Researcher: The target is the cyclin-dependent kinases regulatory subunit from Opisthokonta. The site spans several strands and their adjoining loops, and the binder is a helical minibinder of 83 residues.

Target sequence: LNMSKKQIYYSDKYTDEEYEYRHVMLPKQMSKLVPTSHLMSEEEWRSLGVQQSQGWIHYMIHKPEPHILLFRRPLPKE

Starting binder: MSEKEIEEIRKKHTELLKKLSTKEIVEVLRKFKERYGLSEEVFHTFLTEAMMAVLGHASSPFYKEYGELVKELIEVIEEYLSR

Modelled complex:
């Protein structure tokens, strides 16, 4: 049934003057795979199944729900 | 704050946020951050939870920890909507 499916949800994006942001929600049971002591490298978060373009930086741990990954990337300077 | 009160603020927070576009949510939360002197960490926590609430993925731990501050945010959102 549906309980065997893994779904990673990718939020809409928003911007400020310096960055573009997005949130990626892992299945809740994957919370234990998210490091609590360091921010993940690109290799690490891709190993969890996250599929997105290059340049996204895991910039903050979302403490209330750690399986929600917080990403940002620099906007073009020009 | 009681479980019943937490549920009431969660419902109101979600209801009001659904009246806003993504851009408006960012705008009102920036006003909230400035008015209440929120750190970057707390601001991004509130912004993340606002986006999750709109999607129906509200976080119980968030409301338990920040419930009083969410009450203040609700007032700021209501003010924004009445402009």
């Amino acid at each position: 049934l549906n309980m065997s499916k893994k779904q990673i949800y990718y939020s809409d994006k928003y911007t400020d003057e310096e960055y573009e942001y997005r949130h990626v929600m892992l299945p809740k049971q994957m919370s234990k795979l998210v490091p609590t002591s360091h921010l993940m490298s690109e290799e690490e978060w891709r190993s969890l199944g996250v599929q997105q373009s290059q340049g996204w930086i895991h910039y903050m741990i979302h403490k209330p729900e750690p399986h929600i990954l917080l990403f940002r990337r620099p906007l073009p300077k020009e | 704050m009681s479980e019943k009160e937490i549920e009431e603020i969660r419902k109101k927070h979600t209801e009001l946020l659904k009246k806003l576009s993504t851009k408006e949510i960012v705008e009102v939360l920036r006003k909230f951050k400035e008015r209440y002197g929120l750190s970057e960490e707390v601001f991004h926590t509130f912004l993340t939870e606002a986006m999750m609430a709109v999607l129906g993925h509200a976080s119980s731990p968030f409301y338990k920890e920040y419930g009083e501050l969410v009450k203040e945010l609700i007032e700021v959102i209501e003010e924004y909507l009445s402009r």

Modeller: All the structures and effects discussed here come from a prediction model, and real binding may differ.

Researcher: In the binder's second helix, T22 only grazes target D12, K13 and Y14. What does T22K do?

Modeller: That design is expected to be a much stronger binder, and it becomes the parent, the design that further mutations build on. K22 forms a salt bridge with target D12, probably because lysine supplies the reach and positive charge that threonine lacks. Binder R30 also gains a salt bridge to target D16.

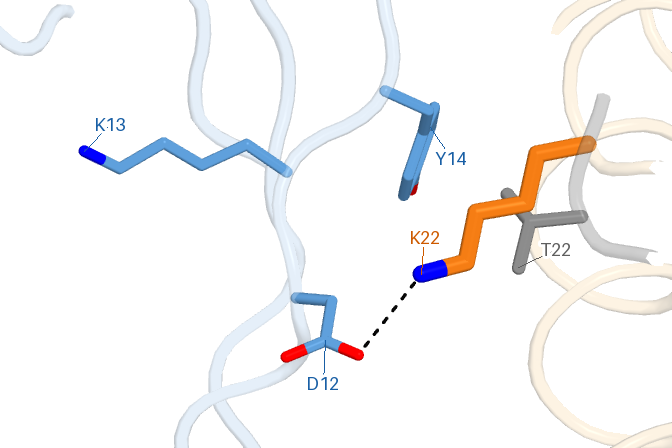
T22K beside target D12, K13 and Y14, with the old side chain gray, the new one orange and target residues blue. These views use one predicted model apiece and draw its polar contacts as dashes; the text follows the consensus of the predictions, so the two can differ.

Researcher: What about R30K together with F62Y? R30 pairs with target D16, while F62, in the fourth helix, rests on target P64.

Modeller: The result is a better predicted binder, so both mutations carry forward. K30 keeps the salt bridge and also packs against D16, Y62 stays on P64, and binder H57 gains a hydrogen bond to target E65. Neither mutation can be credited alone.

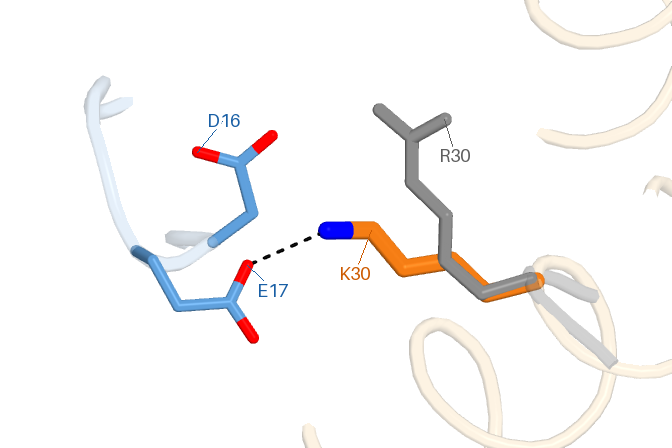
R30K with target D16 and E17.

Researcher: Binder S60, in the fourth helix, brushes target P64 and E65. How does S60Y fare?

Modeller: It is about level by the score, and the parent stays. The tyrosine finds no lasting contact with the target, so its ring seems to add little.

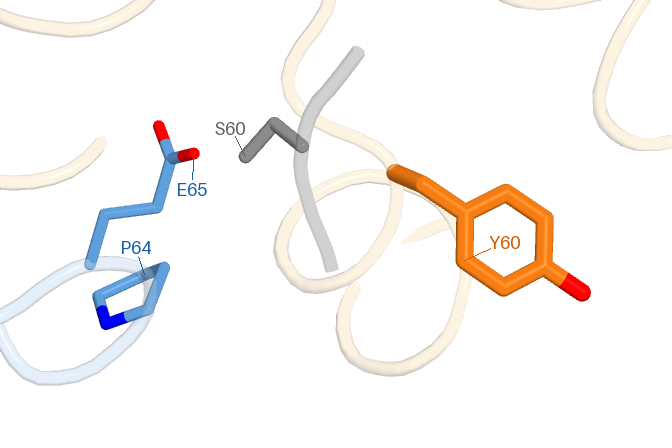
S60Y with target P64 and E65.

Researcher: Its neighbour P61 lies against target P64 and E65. And P61E?

Modeller: This design is inferior by the score and is set aside. E61 still touches P64 but loses E65, plausibly because the two negative side chains repel.

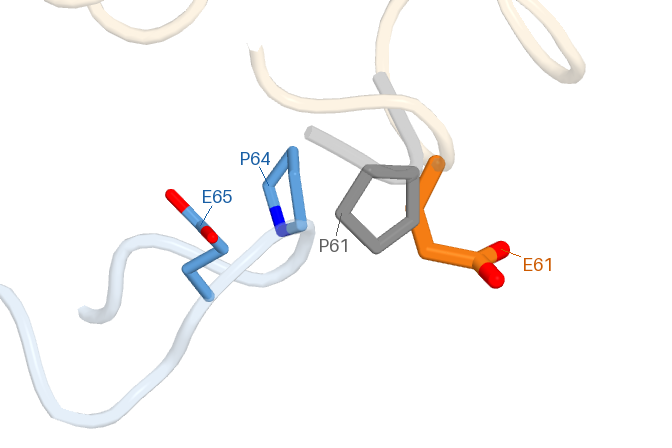
P61E with target P64 and E65.

Researcher: In the binder's third helix, E41 touches target M60 and forms a salt bridge with target K63. What follows from E41K?

Modeller: It is predicted to be severely damaging. K41 still meets M60, but now places a positive charge near K63. Turning an attraction into a repulsion is the likely cost.

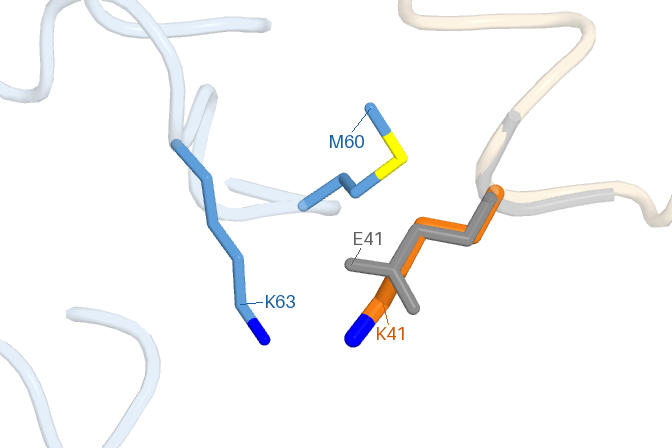
E41K with target M60 and K63.

Researcher: Binder K30 sits against target D16 and pairs with its charge. What happens with K30A?

Modeller: The mutation is predicted to be tolerated, without gain, so the parent keeps lysine. Alanine makes no consistent target contact, which suggests that this salt bridge contributes little. Exposed charge pairs often do, since water competes for both partners.

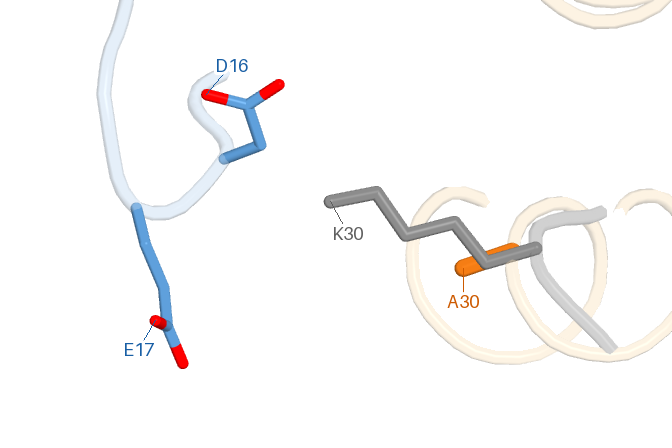
K30A with target D16 and E17.

Researcher: E49, in the binder's third helix, touches and hydrogen-bonds to target H62, close to the like charge of target E65. How does E49Q compare?

Modeller: It is a poorer predicted binder. Q49 keeps both interactions with H62 and removes the like charge, so the local contacts don't explain the result. Elsewhere, binder H57 loses its hydrogen bond to E65, and binder K22 and V26 lose contact with target Y14, which may contribute.

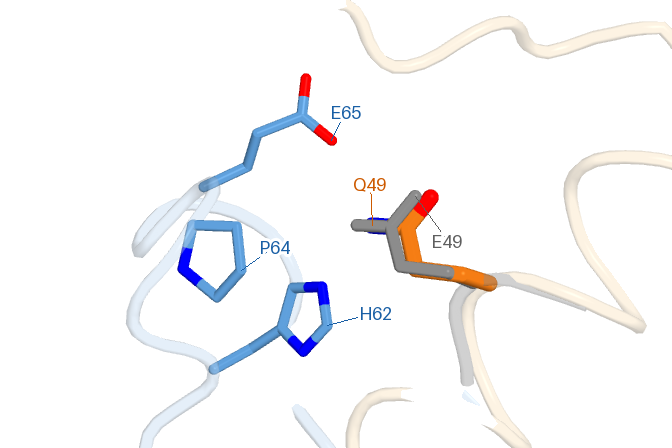
E49Q with target H62, P64 and E65.

Researcher: One helical turn away, T45 nestles against target H62 and P64. What of T45Q?

Modeller: That design is expected to be a far weaker binder. Q45 touches the same two residues, while binder H57 loses its hold on target E65. Perhaps the longer polar side chain fits awkwardly against this loop, though the contacts leave the size of the drop unexplained.

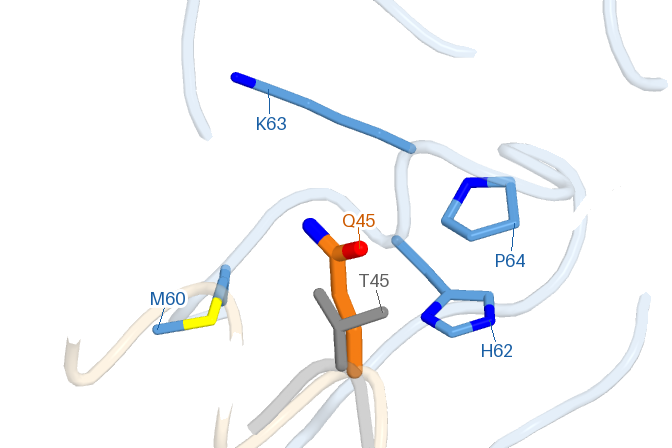
T45Q with target M60, H62, K63 and P64.

Researcher: Back at binder P61, which rests on target P64 and E65, what does P61D give?

Modeller: A poorer predicted binder than the parent. D61 only skims P64 and no longer contacts E65. Both acidic replacements fare alike, consistent with negative charge being unwelcome beside E65.

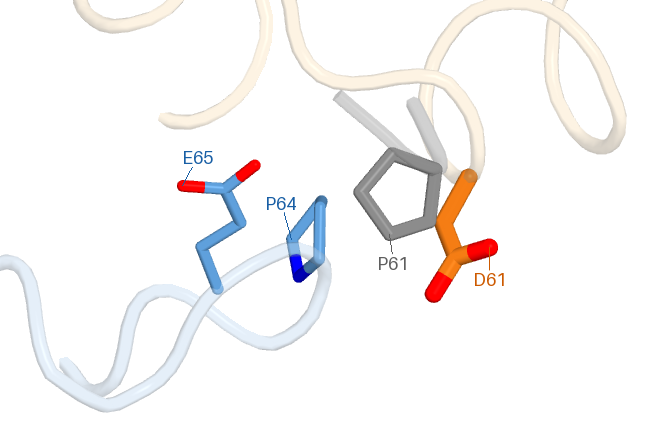
P61D with target P64 and E65.

Researcher: H44, in the binder's third helix, packs among target Y21, Y59 and M60. What is the prediction for H44E?

Modeller: By the score it is far inferior. The binder cannot be placed reliably, so there are no new contacts to describe. Presumably this aromatic and nonpolar patch suits a histidine ring much better than a carboxylate, which is costly to take out of water.

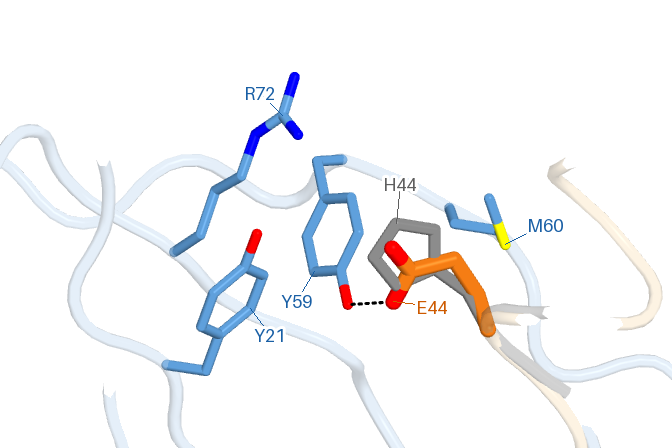
H44E with target Y21, Y59, M60 and R72.

Researcher: Binder K22 has its salt bridge to target D12 and leans on target Y14. How about K22F?

Modeller: This is predicted to be highly damaging. F22 makes only glancing contact with target D12 and K13, and the salt bridge is gone. With threonine and phenylalanine both well behind lysine, the position appears to favor a flexible, positive side chain near D12.

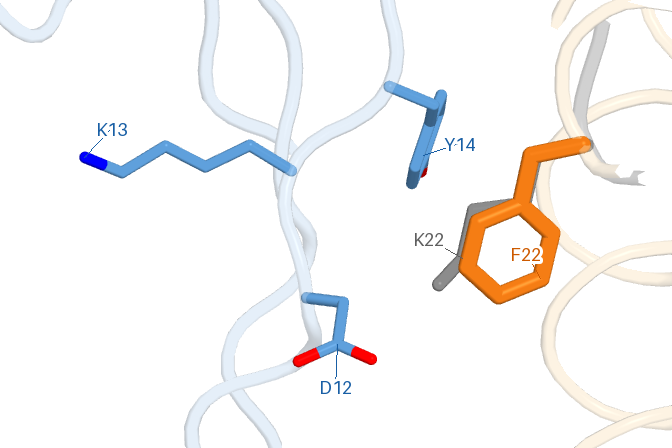
K22F with target D12, K13 and Y14.

Researcher: L55, late in the binder's third helix, lies against target Y9. What does L55E do?

Modeller: The mutation is predicted to be advantageous, and this design becomes the parent. E55 hydrogen-bonds to target Y9 and the backbone of target D12, and touches target S11. These polar contacts seem to outweigh two drawbacks: E55 sits near the negative side chain of D12, and binder K22 loses its salt bridge there, although it still touches D12.

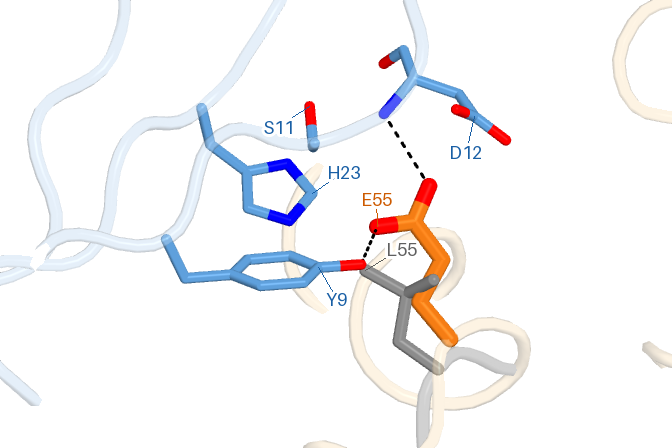
L55E with target Y9, S11, D12 and H23.

Researcher: In this parent, E49 still touches and hydrogen-bonds to target H62, near target E65. And E49G?

Modeller: It is expected to bind about as well, and the parent is retained. Glycine has no stable target contact, while binder K22 regains its salt bridge with target D12. The hydrogen bond to H62 therefore looks dispensable here, although the recovered bridge may compensate for it.

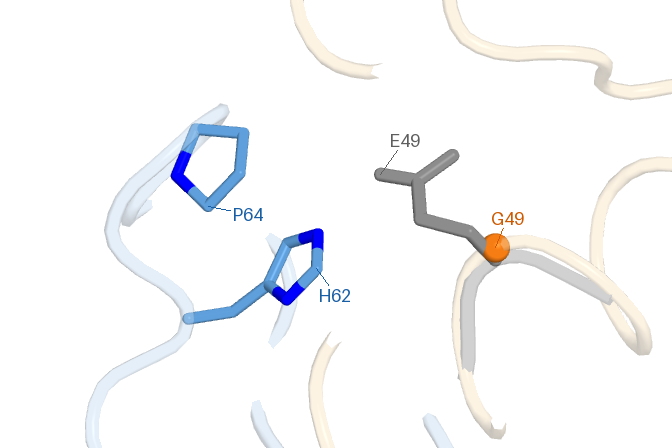
E49G with target H62 and P64.

Researcher: Binder T45 remains against target H62 and P64. How does T45I turn out?

Modeller: It is predicted to be tolerated, with no advantage, so threonine stays. I45 keeps both contacts. Threonine and isoleucine both branch at the beta carbon and glutamine does not, so shape may matter more than the hydroxyl, though T45Q has a different parent.

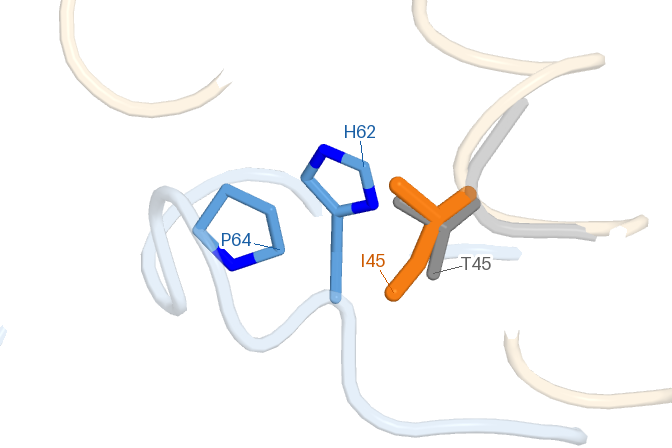
T45I with target H62 and P64.

Researcher: What about P61K, where the binder's proline still contacts target P64 and E65?

Modeller: The design is comparable by the score and does not replace the parent. K61 hardly reaches either residue, so proline's packing seems unnecessary. That supports charge as the trouble with glutamate and aspartate in the earlier parent.

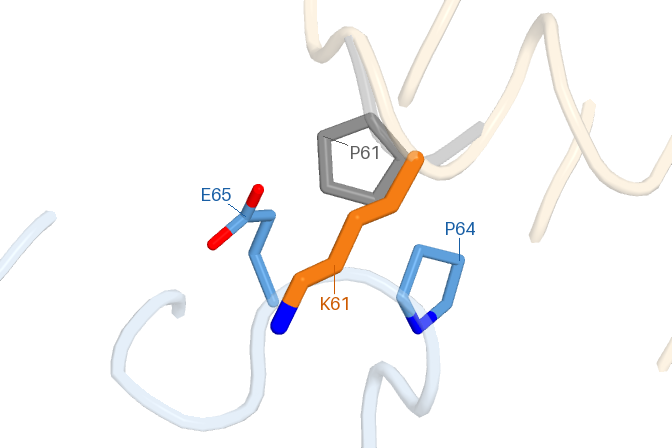
P61K with target P64 and E65.

Researcher: Binder E55 touches target S11 and hydrogen-bonds to target Y9 and the D12 backbone. What comes of E55K?

Modeller: It is a similar predicted binder, and glutamate stays. K55 trades those contacts for a salt bridge with D12. Either charge seems to serve, perhaps because each long polar side chain finds its own partners.

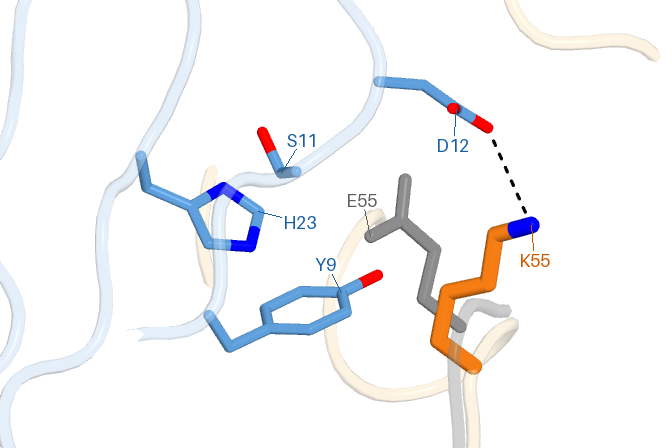
E55K with target Y9, S11, D12 and H23.

Researcher: Which design stands as the best overall?

Modeller: The one carrying T22K, R30K, L55E and F62Y. It is expected to be a much stronger binder than the start, and its interface is predicted with confidence.

Final binder: MSEKEIEEIRKKHTELLKKLSKKEIVEVLKKFKERYGLSEEVFHTFLTEAMMAVEGHASSPYYKEYGELVKELIEVIEEYLSR

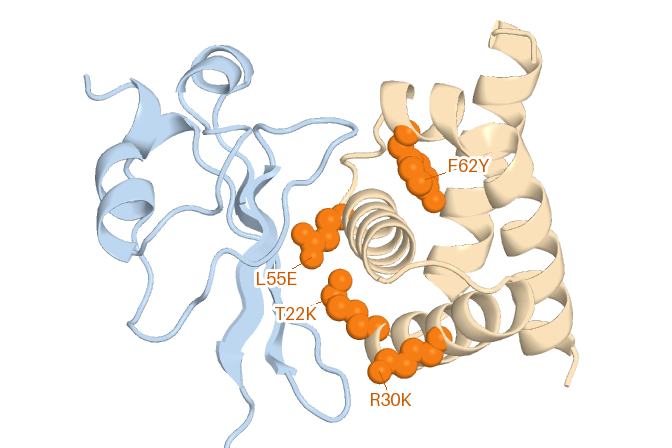
The final complex, with the target pale blue, the binder pale orange and side chains that differ from the start as orange spheres.

Researcher: So what does this target want from a binder?

Modeller: The predictions favor an interface centred on the binder's third helix: an acid at 41 facing target K63, histidine at 44 against target Y21, Y59 and M60, and a beta-branched residue at 45 on target H62 and P64. Around target D12, they favor lysine at binder position 22 and a long charged residue, glutamate or lysine, at 55. Binder L47 and M51 cover target Y14, and binder T48 and M52 lie on the strands around target H23, though no mutation probes them.

There appears to be more freedom at binder positions 30 and 60, while 49 accepts glycine in one parent but not glutamine in another. The predictions argue against lysine at 41, glutamate at 44, glutamine at 45, threonine or phenylalanine at 22, and an acid at 61 beside target E65.